The binder covers a mostly helical surface of a CipC-like antibiotic response protein from the fungal group Leotiomyceta, where small and hydrophobic side chains lie among charged ones. All structures and binding changes here come from computation, not experiment.

Target: MGFWDKNEDKYQQVYENDNFEENKSSFGHELIAGGAAFAGFKAFEDHQRKEGKPVSHQFAKELLAGFAGAEVDKLAETKGEDWFDREKAQHEAKKQAEHMYDEHYVNGQGANQYDPNQYGRPEHFDRRGW

Starting antibody Fv: VH: EVKLLESGGGLVKPGGSLKLSCTASGITLGGSKTSWVRQIPEKRLEWVASITGVGFPTYPDSVAGRFTISRDNVRNILYLQMSSLRSEDTALYYCARGVSLRYWGQGTLVTVSS VL: DIVMTQAAFSNPVTLGTSASISCRSTKSVDLFFLSGLLYWYLQKPGQSPQLLIYQTSNRASGVPNRFSSSGSGTDFTLRISRVEAEDVGVYYCAQDDLLVYTFGGGTKLEIK

Predicted structure:
Amino acid sequence: MGFWDKNEDKYQQVYENDNFEENKSSFGHELIAGGAAFAGFKAFEDHQRKEGKPVSHQFAKELLAGFAGAEVDKLAETKGEDWFDREKAQHEAKKQAEHMYDEHYVNGQGANQYDPNQYGRPEHFDRRGW
Amino acid sequence: EVKLLESGGGLVKPGGSLKLSCTASGITLGGSKTSWVRQIPEKRLEWVASITGVGFPTYPDSVAGRFTISRDNVRNILYLQMSSLRSEDTALYYCARGVSLRYWGQGTLVTVSS
Amino acid sequence: DIVMTQAAFSNPVTLGTSASISCRSTKSVDLFFLSGLLYWYLQKPGQSPQLLIYQTSNRASGVPNRFSSSGSGTDFTLRISRVEAEDVGVYYCAQDDLLVYTFGGGTKLEIK
């Protein structure tokens, strides 16, 4: 099971949980981080594909980490008051987002840089109707 | 109980530099998004800089390349290093914490004038 | 670039009646579920801004239930039922697309 499938599952458990308040005490920072990495990647793709500009992998990953970290912050402030280890979740979310980036663009597409005009976004978003 | 206190404002000539500080008590800045927002008295609010919990900084075009946000998580202090200051940077500078900008300081006044 | 537009003044209201404050964006605010949503702030005379509403419709802690907010896409409304003297000030909307904050110009609430 790749990083995309694992983190999409974590996204479902956190973001699409009808029993969130009842279950949130069982969520660890790794579950939060995986969900946030998946959500943050979507926000990164939407942002970068509006611009359409190629950038280096290093720049793309730094920006992606920013989006993933911001999603952790929103979860901490929105669904509960610091109910998970925020610093560990942010560190893990960055790591998971970078793994997802490598899985799709570097390893899966053989891309030399992030180029929205050459490489399609991850199919996981299309399958969700996003 | 939560307090954010800005300091370091003052009078500076165009082209000059100034470093603002925001000291937090009753709340931890580390691991949280923290921001600078400025306001000319009785005019609109303008976002100036943010740094994420993981340390990723962002800026609007109006200050990019001139301002640098940083955070010392051990001392619980947020900084804004301003350089190449212009008259339009004259404002009251607020420190704010959280993605929702839930906590605000009192502001520190920066005046850029010849 | 997103622009958030607010009228500079509300219609003056009588204490105890309702007020509505509008905010319009040039682009849709809903870029993603928990991101790119709308916030409302009140700045009372001589004070720092204070958070009233986060994520379009949630009241911040300590905010009375006579404040409510609604809207989606490009059009958002803050409603204040039973306006009190302490509600006087400037109301700002803001959007957050995860990296950038954009504030409206502010709407001054006036009481007759």
């Amino acid at each position: 099971m790749g990083f995309w499938d694992k983190n999409e599952d974590k996204y479902q458990q956190v973001y699409e949980n009808d029993n969130f308040e009842e279950n949130k005490s069982s969520f660890g920072h790794e579950l939060i981080a995986g969900g946030a990495a998946f959500a943050g990647f979507k926000a990164f793709e939407d942002h970068q594909r509006k611009e359409g500009k190629p950038v280096s992998h290093q720049f793309a990953k730094e920006l992606l980490a920013g989006f993933a970290g911001a999603e952790v912050d929103k979860l901490a402030e929105t669904k509960g008051e610091d109910w998970f280890d925020r610093e560990k979740a942010q560190h893990e979310a960055k790591k998971q987002a970078e793994h997802m980036y490598d899985e799709h663009y570097v390893n899966g597409q053989g891309a030399n840089q992030y180029d929205p005009n050459q490489y399609g976004r991850p199919e996981h978003f299309d399958r969700r109707g996003w | 109980e939560v307090k954010l206190l800005e300091s370091g404002g003052g009078l500076v000539k165009p082209g000059g530099s100034l470093k603002l500080s925001c000291t937090a008590s009753g709340i931890t800045l580390g691991g949280s998004k923290t921001s600078w927002v400025r306001q000319i008295p009785e005019k609109r609010l303008e976002w100036v800089a943010s740094i994420t919990g993981v340390g990723f900084p962002t800026y609007p075009d109006s200050v990019a390349g001139r301002f640098t946000i940083s955070r010392d998580n051990v001392r619980n202090i947020l900084y804004l290093q301003m350089s190449s200051l212009r008259s339009e940077d004259t404002a009251l500078y607020y420190c704010a914490r959280g993605v929702s900008l839930r906590y605000w300081g009192q502001g520190t006044l920066v005046t850029v004038s010849s | 670039d997103i622009v958030m537009t607010q009228a500079a003044f509300s219609n003056p209201v009588t204490l105890g009646t309702s007020a509505s404050i509008s905010c319009r964006s040039t682009k849709s605010v809903d870029l993603f579920f928990l991101s790119g949503l709308l916030y409302w702030y009140l700045q009372k005379p001589g004070q720092s801004p204070q958070l009233l509403i986060y994520q379009t419709s949630n009241r911040a802690s300590g905010v009375p239930n006579r404040f409510s907010s609604s809207g989606s896409g490009t059009d958002f409304t803050l409603r204040i039922s039973r306006v009190e003297a302490e509600d006087v000030g400037v109301y700002y909307c803001a959007q957050d697309d995860l990296l950038v904050y954009t504030f409206g110009g502010g709407t001054k609430l006036e009481i007759k």

Each chain is numbered sequentially. Binder residues are marked VH or VL, and all others belong to the target. Each variant is compared with the template, the best design so far.

## Variant 1

What does VH G53R + VL F33V, in CDR-H2 and CDR-L1, do to the starting design?

Prediction: Affinity falls sharply. In the template, VH Gly53 grazes Asp73 and Gln90, and VL Phe33 rests against Trp130. The variant has no reliable pose. Arginine may crowd the interface, or valine may give up aromatic packing; the pair cannot separate these effects.

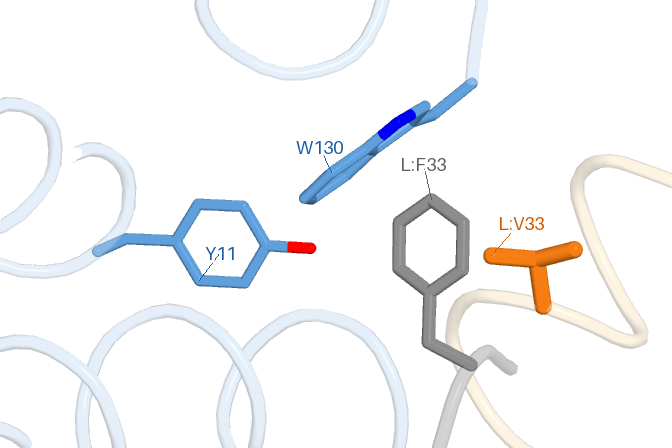
VL F33V near target Tyr11 and Trp130, with the old side chain gray, the new one orange and target residues blue. These views use one predicted model apiece and draw its polar contacts as dashes; a bond that most other predictions lack is treated as absent in the text.

## Variant 2

How does VL L99F in CDR-L3 fare?

Prediction: Affinity falls. VL Leu99 packs against Phe67, but with phenylalanine the complex cannot be modelled with confidence. A rigid ring may fit less readily here than leucine.

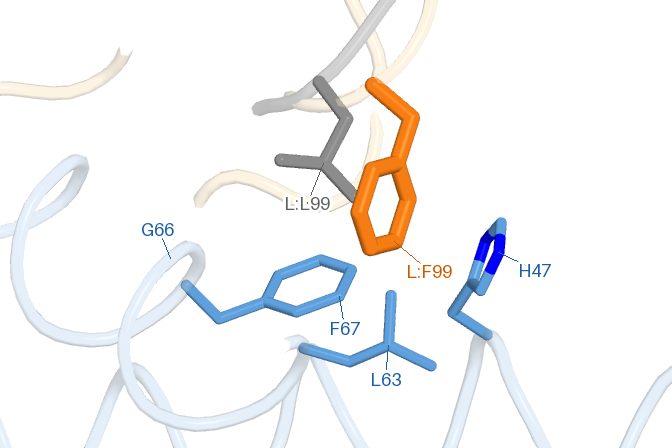
VL L99F beside target His47, Leu63, Gly66 and Phe67.

## Variant 3

What follows from VH G31N in CDR-H1?

Prediction: Affinity holds about level. VH Asn31 keeps glycine's backbone hydrogen bond to Gln90 and adds both packing and a backbone hydrogen bond with Arg86. Elsewhere, VL Leu99 reaches His47 while VL Gln55 loses its hydrogen bond to Thr78, so gains and losses may cancel. The template stays.

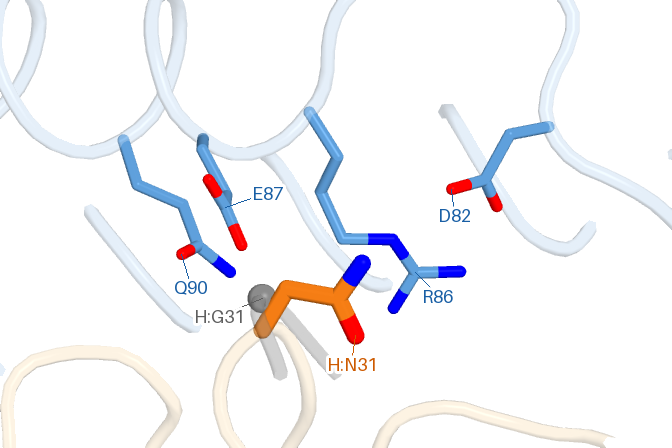
VH G31N with target Arg86, Glu87 and Gln90.

## Variant 4

Does VH R102K + VL L37Y, in CDR-H3 and CDR-L1, change binding?

Prediction: Affinity hardly moves. VH Arg102 has no lasting target contact, whereas lysine hydrogen-bonds to the Gly80 backbone. VL Tyr37 leans on Lys74, which leucine only brushes. These additions bring no clear benefit and are not kept.

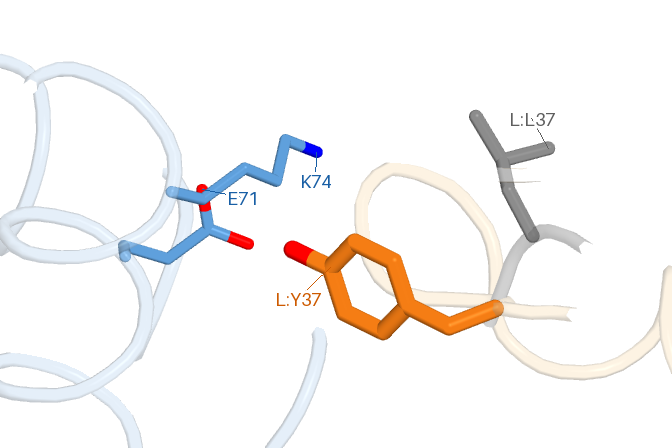
VL L37Y near target Glu71 and Lys74.

## Variant 5

What happens with VH G53L in CDR-H2?

Prediction: Affinity falls steeply, and no dependable pose emerges. Since leucine and the earlier arginine differ in chemistry but share bulk, VH Gly53 probably has little room beside Asp73 and Gln90, or adopts a backbone shape that favors glycine.

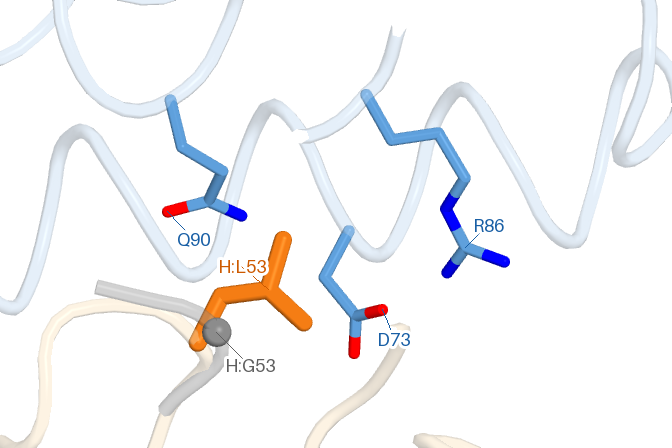
VH G53L among target Asp73, Arg86 and Gln90.

## Variant 6

How does VH S32A + V99L, in CDR-H1 and CDR-H3, compare?

Prediction: Affinity rises greatly, and this becomes the template. VH Ala32 packs against Arg86 where serine hydrogen-bonded. VH Leu99 retains valine's packing on Asp73 and Lys74 and its backbone hydrogen bond to Glu77.

The pose shifts: VH Val54 reaches Lys94 and VH Arg97 forms a salt bridge with Asp82, while VL contacts with Tyr15, Phe67 and Thr78 are lost. Leucine's longer reach may suit the hydrocarbon stem of Lys74, but neither mutation can be credited alone.

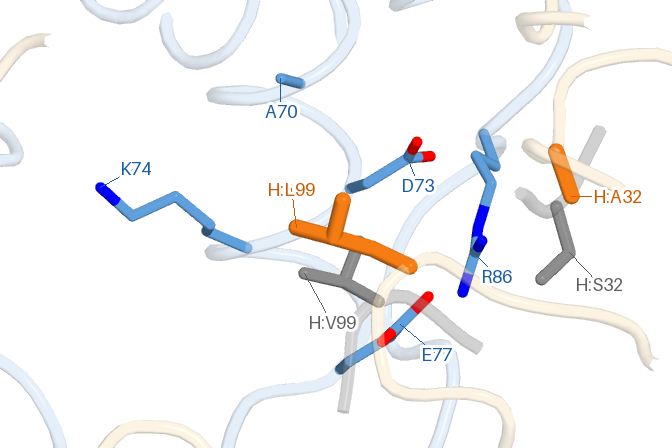
VH S32A + V99L with target Asp73, Lys74, Glu77 and Arg86.

## Variant 7

What is the effect of VH F56E + G98N, in CDR-H2 and CDR-H3?

Prediction: A large fall in affinity, with no trustworthy pose. VH Phe56 lies against Glu62, which could repel a glutamate. VH Gly98 sits just at Glu77, where asparagine may lack space. Either could be responsible.

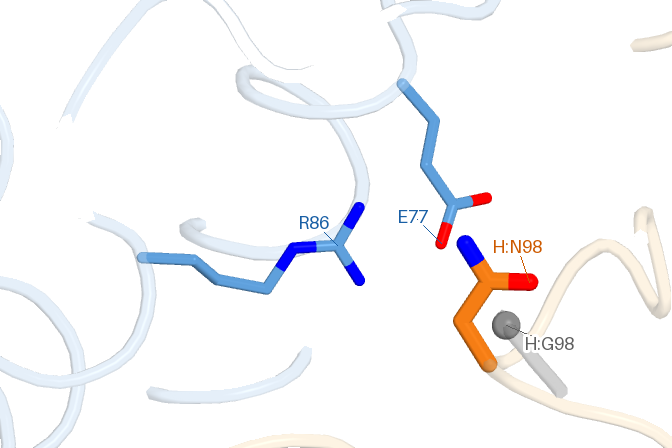
VH G98N, laid onto the template's pose, near target Glu77 and Arg86.

## Variant 8

Where does VH L99W + VL F33I, in CDR-H3 and CDR-L1, lead?

Prediction: Affinity falls a long way. VH Trp99 keeps leucine's contacts and also packs on Glu77. VL Ile33, however, only skims Trp130, whereas phenylalanine covers Ala39, Lys42 and Trp130. The binder shifts, regaining Phe67 but losing the Arg86 and Lys94 packing and the Asp82 salt bridge.

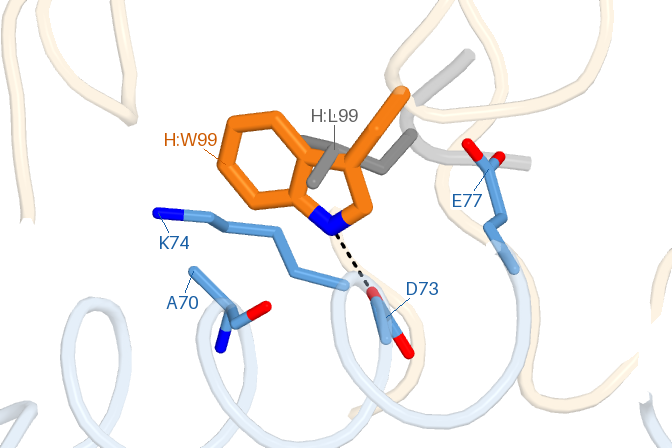
VH L99W against target Ala70, Asp73, Lys74 and Glu77.

## Variant 9

What about VH L99W alone?

Prediction: Affinity again falls sharply, and the pose is uncertain. This mutation is enough to cause a large loss, suggesting that the site against Asp73 and Lys74 accepts valine or leucine but is too tight for tryptophan.

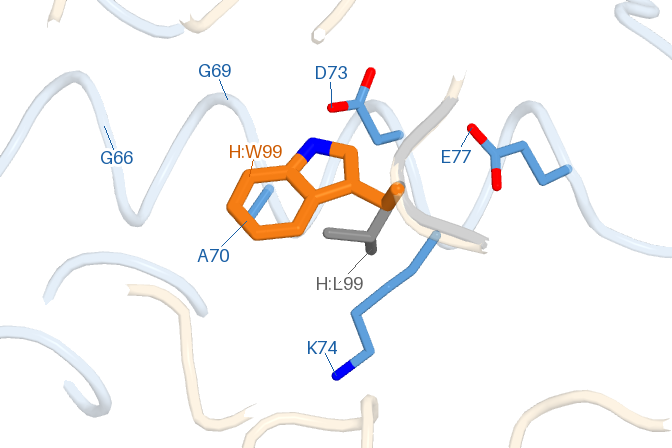
VH L99W, laid onto the template's pose, near target Ala70, Asp73, Lys74 and Glu77.

## Variant 10

What does VL S35R in CDR-L1 do?

Prediction: Affinity is essentially unchanged. VL Ser35 has no consistent partner, and arginine lands near the similarly charged Lys50. Solvent may soften the repulsion. Serine is retained.

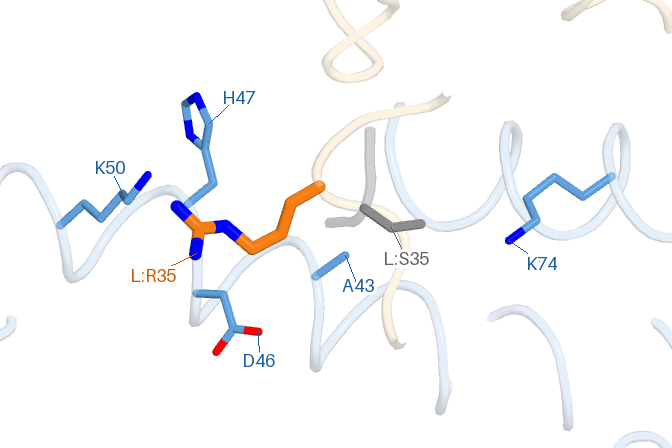
VL S35R near target Asp46, His47 and Lys50.

## Variant 11

How does VH G31I in CDR-H1 turn out?

Prediction: Affinity falls. VH Ile31 preserves the backbone bond to Gln90 and adds packing on Arg86 and Glu87. VH Lys33 gains a backbone bond to Asp73 and VL Leu99 meets Phe67, but VH Ala32, Val54 and Arg97 lose Arg86, Lys94 and Asp82, respectively. This charged patch may tolerate polar asparagine, tried on the earlier template, better than a branched hydrophobe.

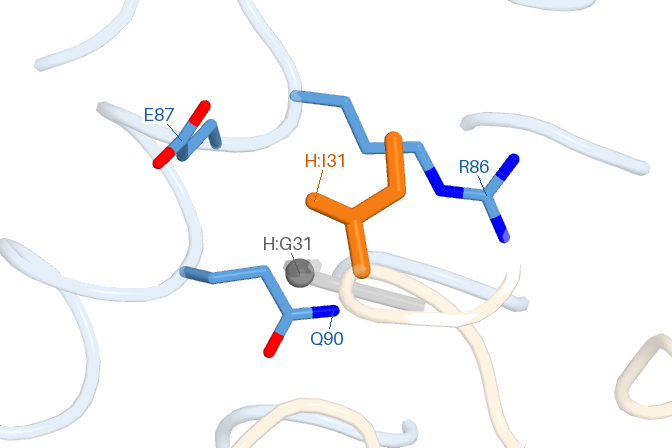
VH G31I beside target Arg86, Glu87 and Gln90.

## Variant 12

What comes of VH T52I in CDR-H2?

Prediction: Affinity rises, making this the template. VH Thr52 scarcely reaches Gly66, while isoleucine settles against it. Glycine leaves the helix surface open, which plausibly suits a larger nonpolar partner. VH Lys33 gains a backbone bond to Asp73 and VL Phe32 contacts Trp130, although the VH Ala32 packing on Arg86 and the Asp82 salt bridge disappear.

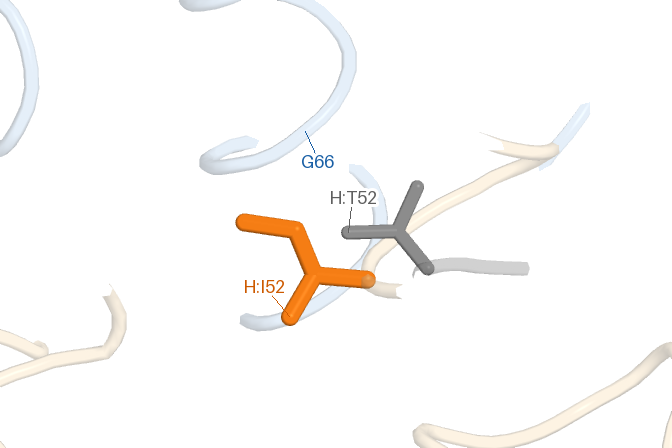
VH T52I next to target Gly66.

## Variant 13

How does binding respond to VH L99N + VL L98W, in CDR-H3 and CDR-L3?

Prediction: Affinity falls heavily. VH Asn99 has the same partners as leucine but is more polar. VL Leu98 covers Phe67 and Ala70; tryptophan keeps Phe67 and spreads to Ala43, Glu71 and Lys74. Despite some gains elsewhere, VL Leu34 loses Ala70 and Glu71, and VL Gln55 loses Lys74. Crowding or burying an amide could explain the result.

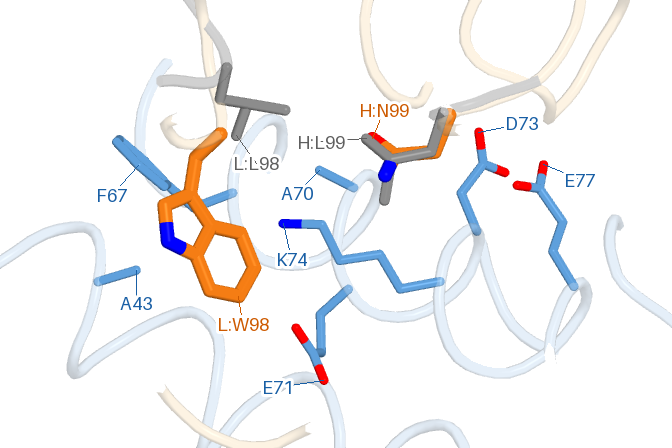
VH L99N + VL L98W with target Phe67, Ala70, Asp73 and Lys74.

## Variant 14

What does VH G30K + VL F33I, in CDR-H1 and CDR-L1, yield?

Prediction: Affinity falls markedly. VH Lys30 packs and forms a salt bridge with Glu87, which glycine hardly touches. VL Ile33 keeps Ala39 and Trp130 but loses Lys42, and VL Leu34 leaves Ala70. Losing the aromatic ring may be costly, though so may losing glycine's flexibility.

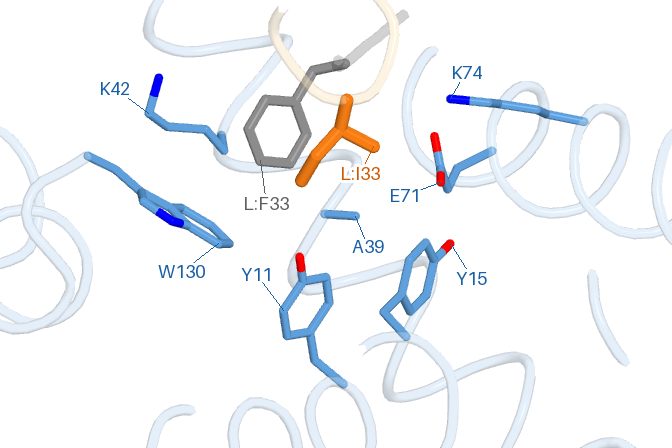
VL F33I near target Ala39, Lys42 and Trp130.

## Variant 15

What results from VH V54N + VL Q55E, in CDR-H2 and CDR-L2?

Prediction: Affinity falls by a wide margin. VH Asn54 keeps valine's contact with Lys94 but loses Gln90. VL Glu55 packs on Lys74 as glutamine does, without forming a salt bridge, and VL Leu34 loses Lys74. Weaker nonpolar packing may contribute, but these modest changes do not fully explain the drop.

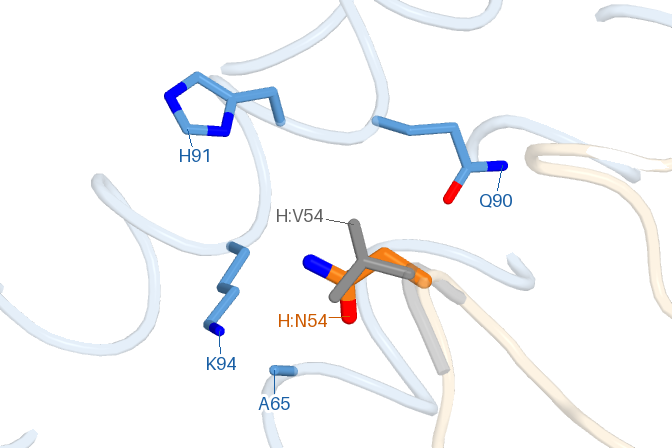
VH V54N near target Gln90, His91 and Lys94.

## What the target favors

The best design carries VH S32A + T52I + V99L. Its modelled interface is confident, and its predicted affinity is far above that of the start.

Final design: VH: EVKLLESGGGLVKPGGSLKLSCTASGITLGGAKTSWVRQIPEKRLEWVASIIGVGFPTYPDSVAGRFTISRDNVRNILYLQMSSLRSEDTALYYCARGLSLRYWGQGTLVTVSS VL: DIVMTQAAFSNPVTLGTSASISCRSTKSVDLFFLSGLLYWYLQKPGQSPQLLIYQTSNRASGVPNRFSSSGSGTDFTLRISRVEAEDVGVYYCAQDDLLVYTFGGGTKLEIK

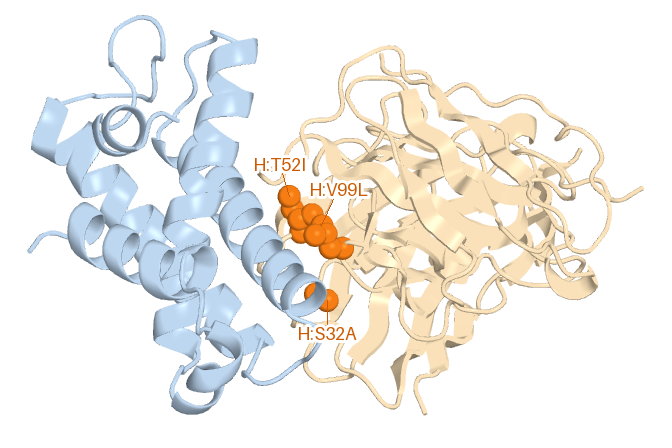
The final complex, with the target pale blue, the binder pale orange and side chains that differ from the start as orange spheres.

The predictions favor medium-sized aliphatic side chains along the target's helices: VH Ile52 on Gly66, VH Leu99 on Asp73 and Lys74, and VH Val54 on Gln90 and Lys94. VL Leu34, Leu98 and Leu99 cover the area around Leu63, Phe67 and Ala70. Aromatic rings remain at VH Phe56, against Glu62 and Leu63, and at VL Phe32 and Phe33, against Trp130. Evidence for keeping VH Val54 and Phe56 and VL Phe33 and Leu98 comes only from paired mutations, as does that for VH Ala32.

Hydrogen bonds anchor this packing, many through the backbone: VH Gly31 to Gln90, VH Lys33 to Asp73, and VH Leu99, VH Ser100 and VL Tyr54 to Glu77.

The predictions argue against bulk at VH Gly53, isoleucine at VH 31, tryptophan at VH 99 and phenylalanine at VL 99. They appear to reward a close fit that preserves neighboring contacts, since an extra hydrogen bond or salt bridge does not reliably improve a variant.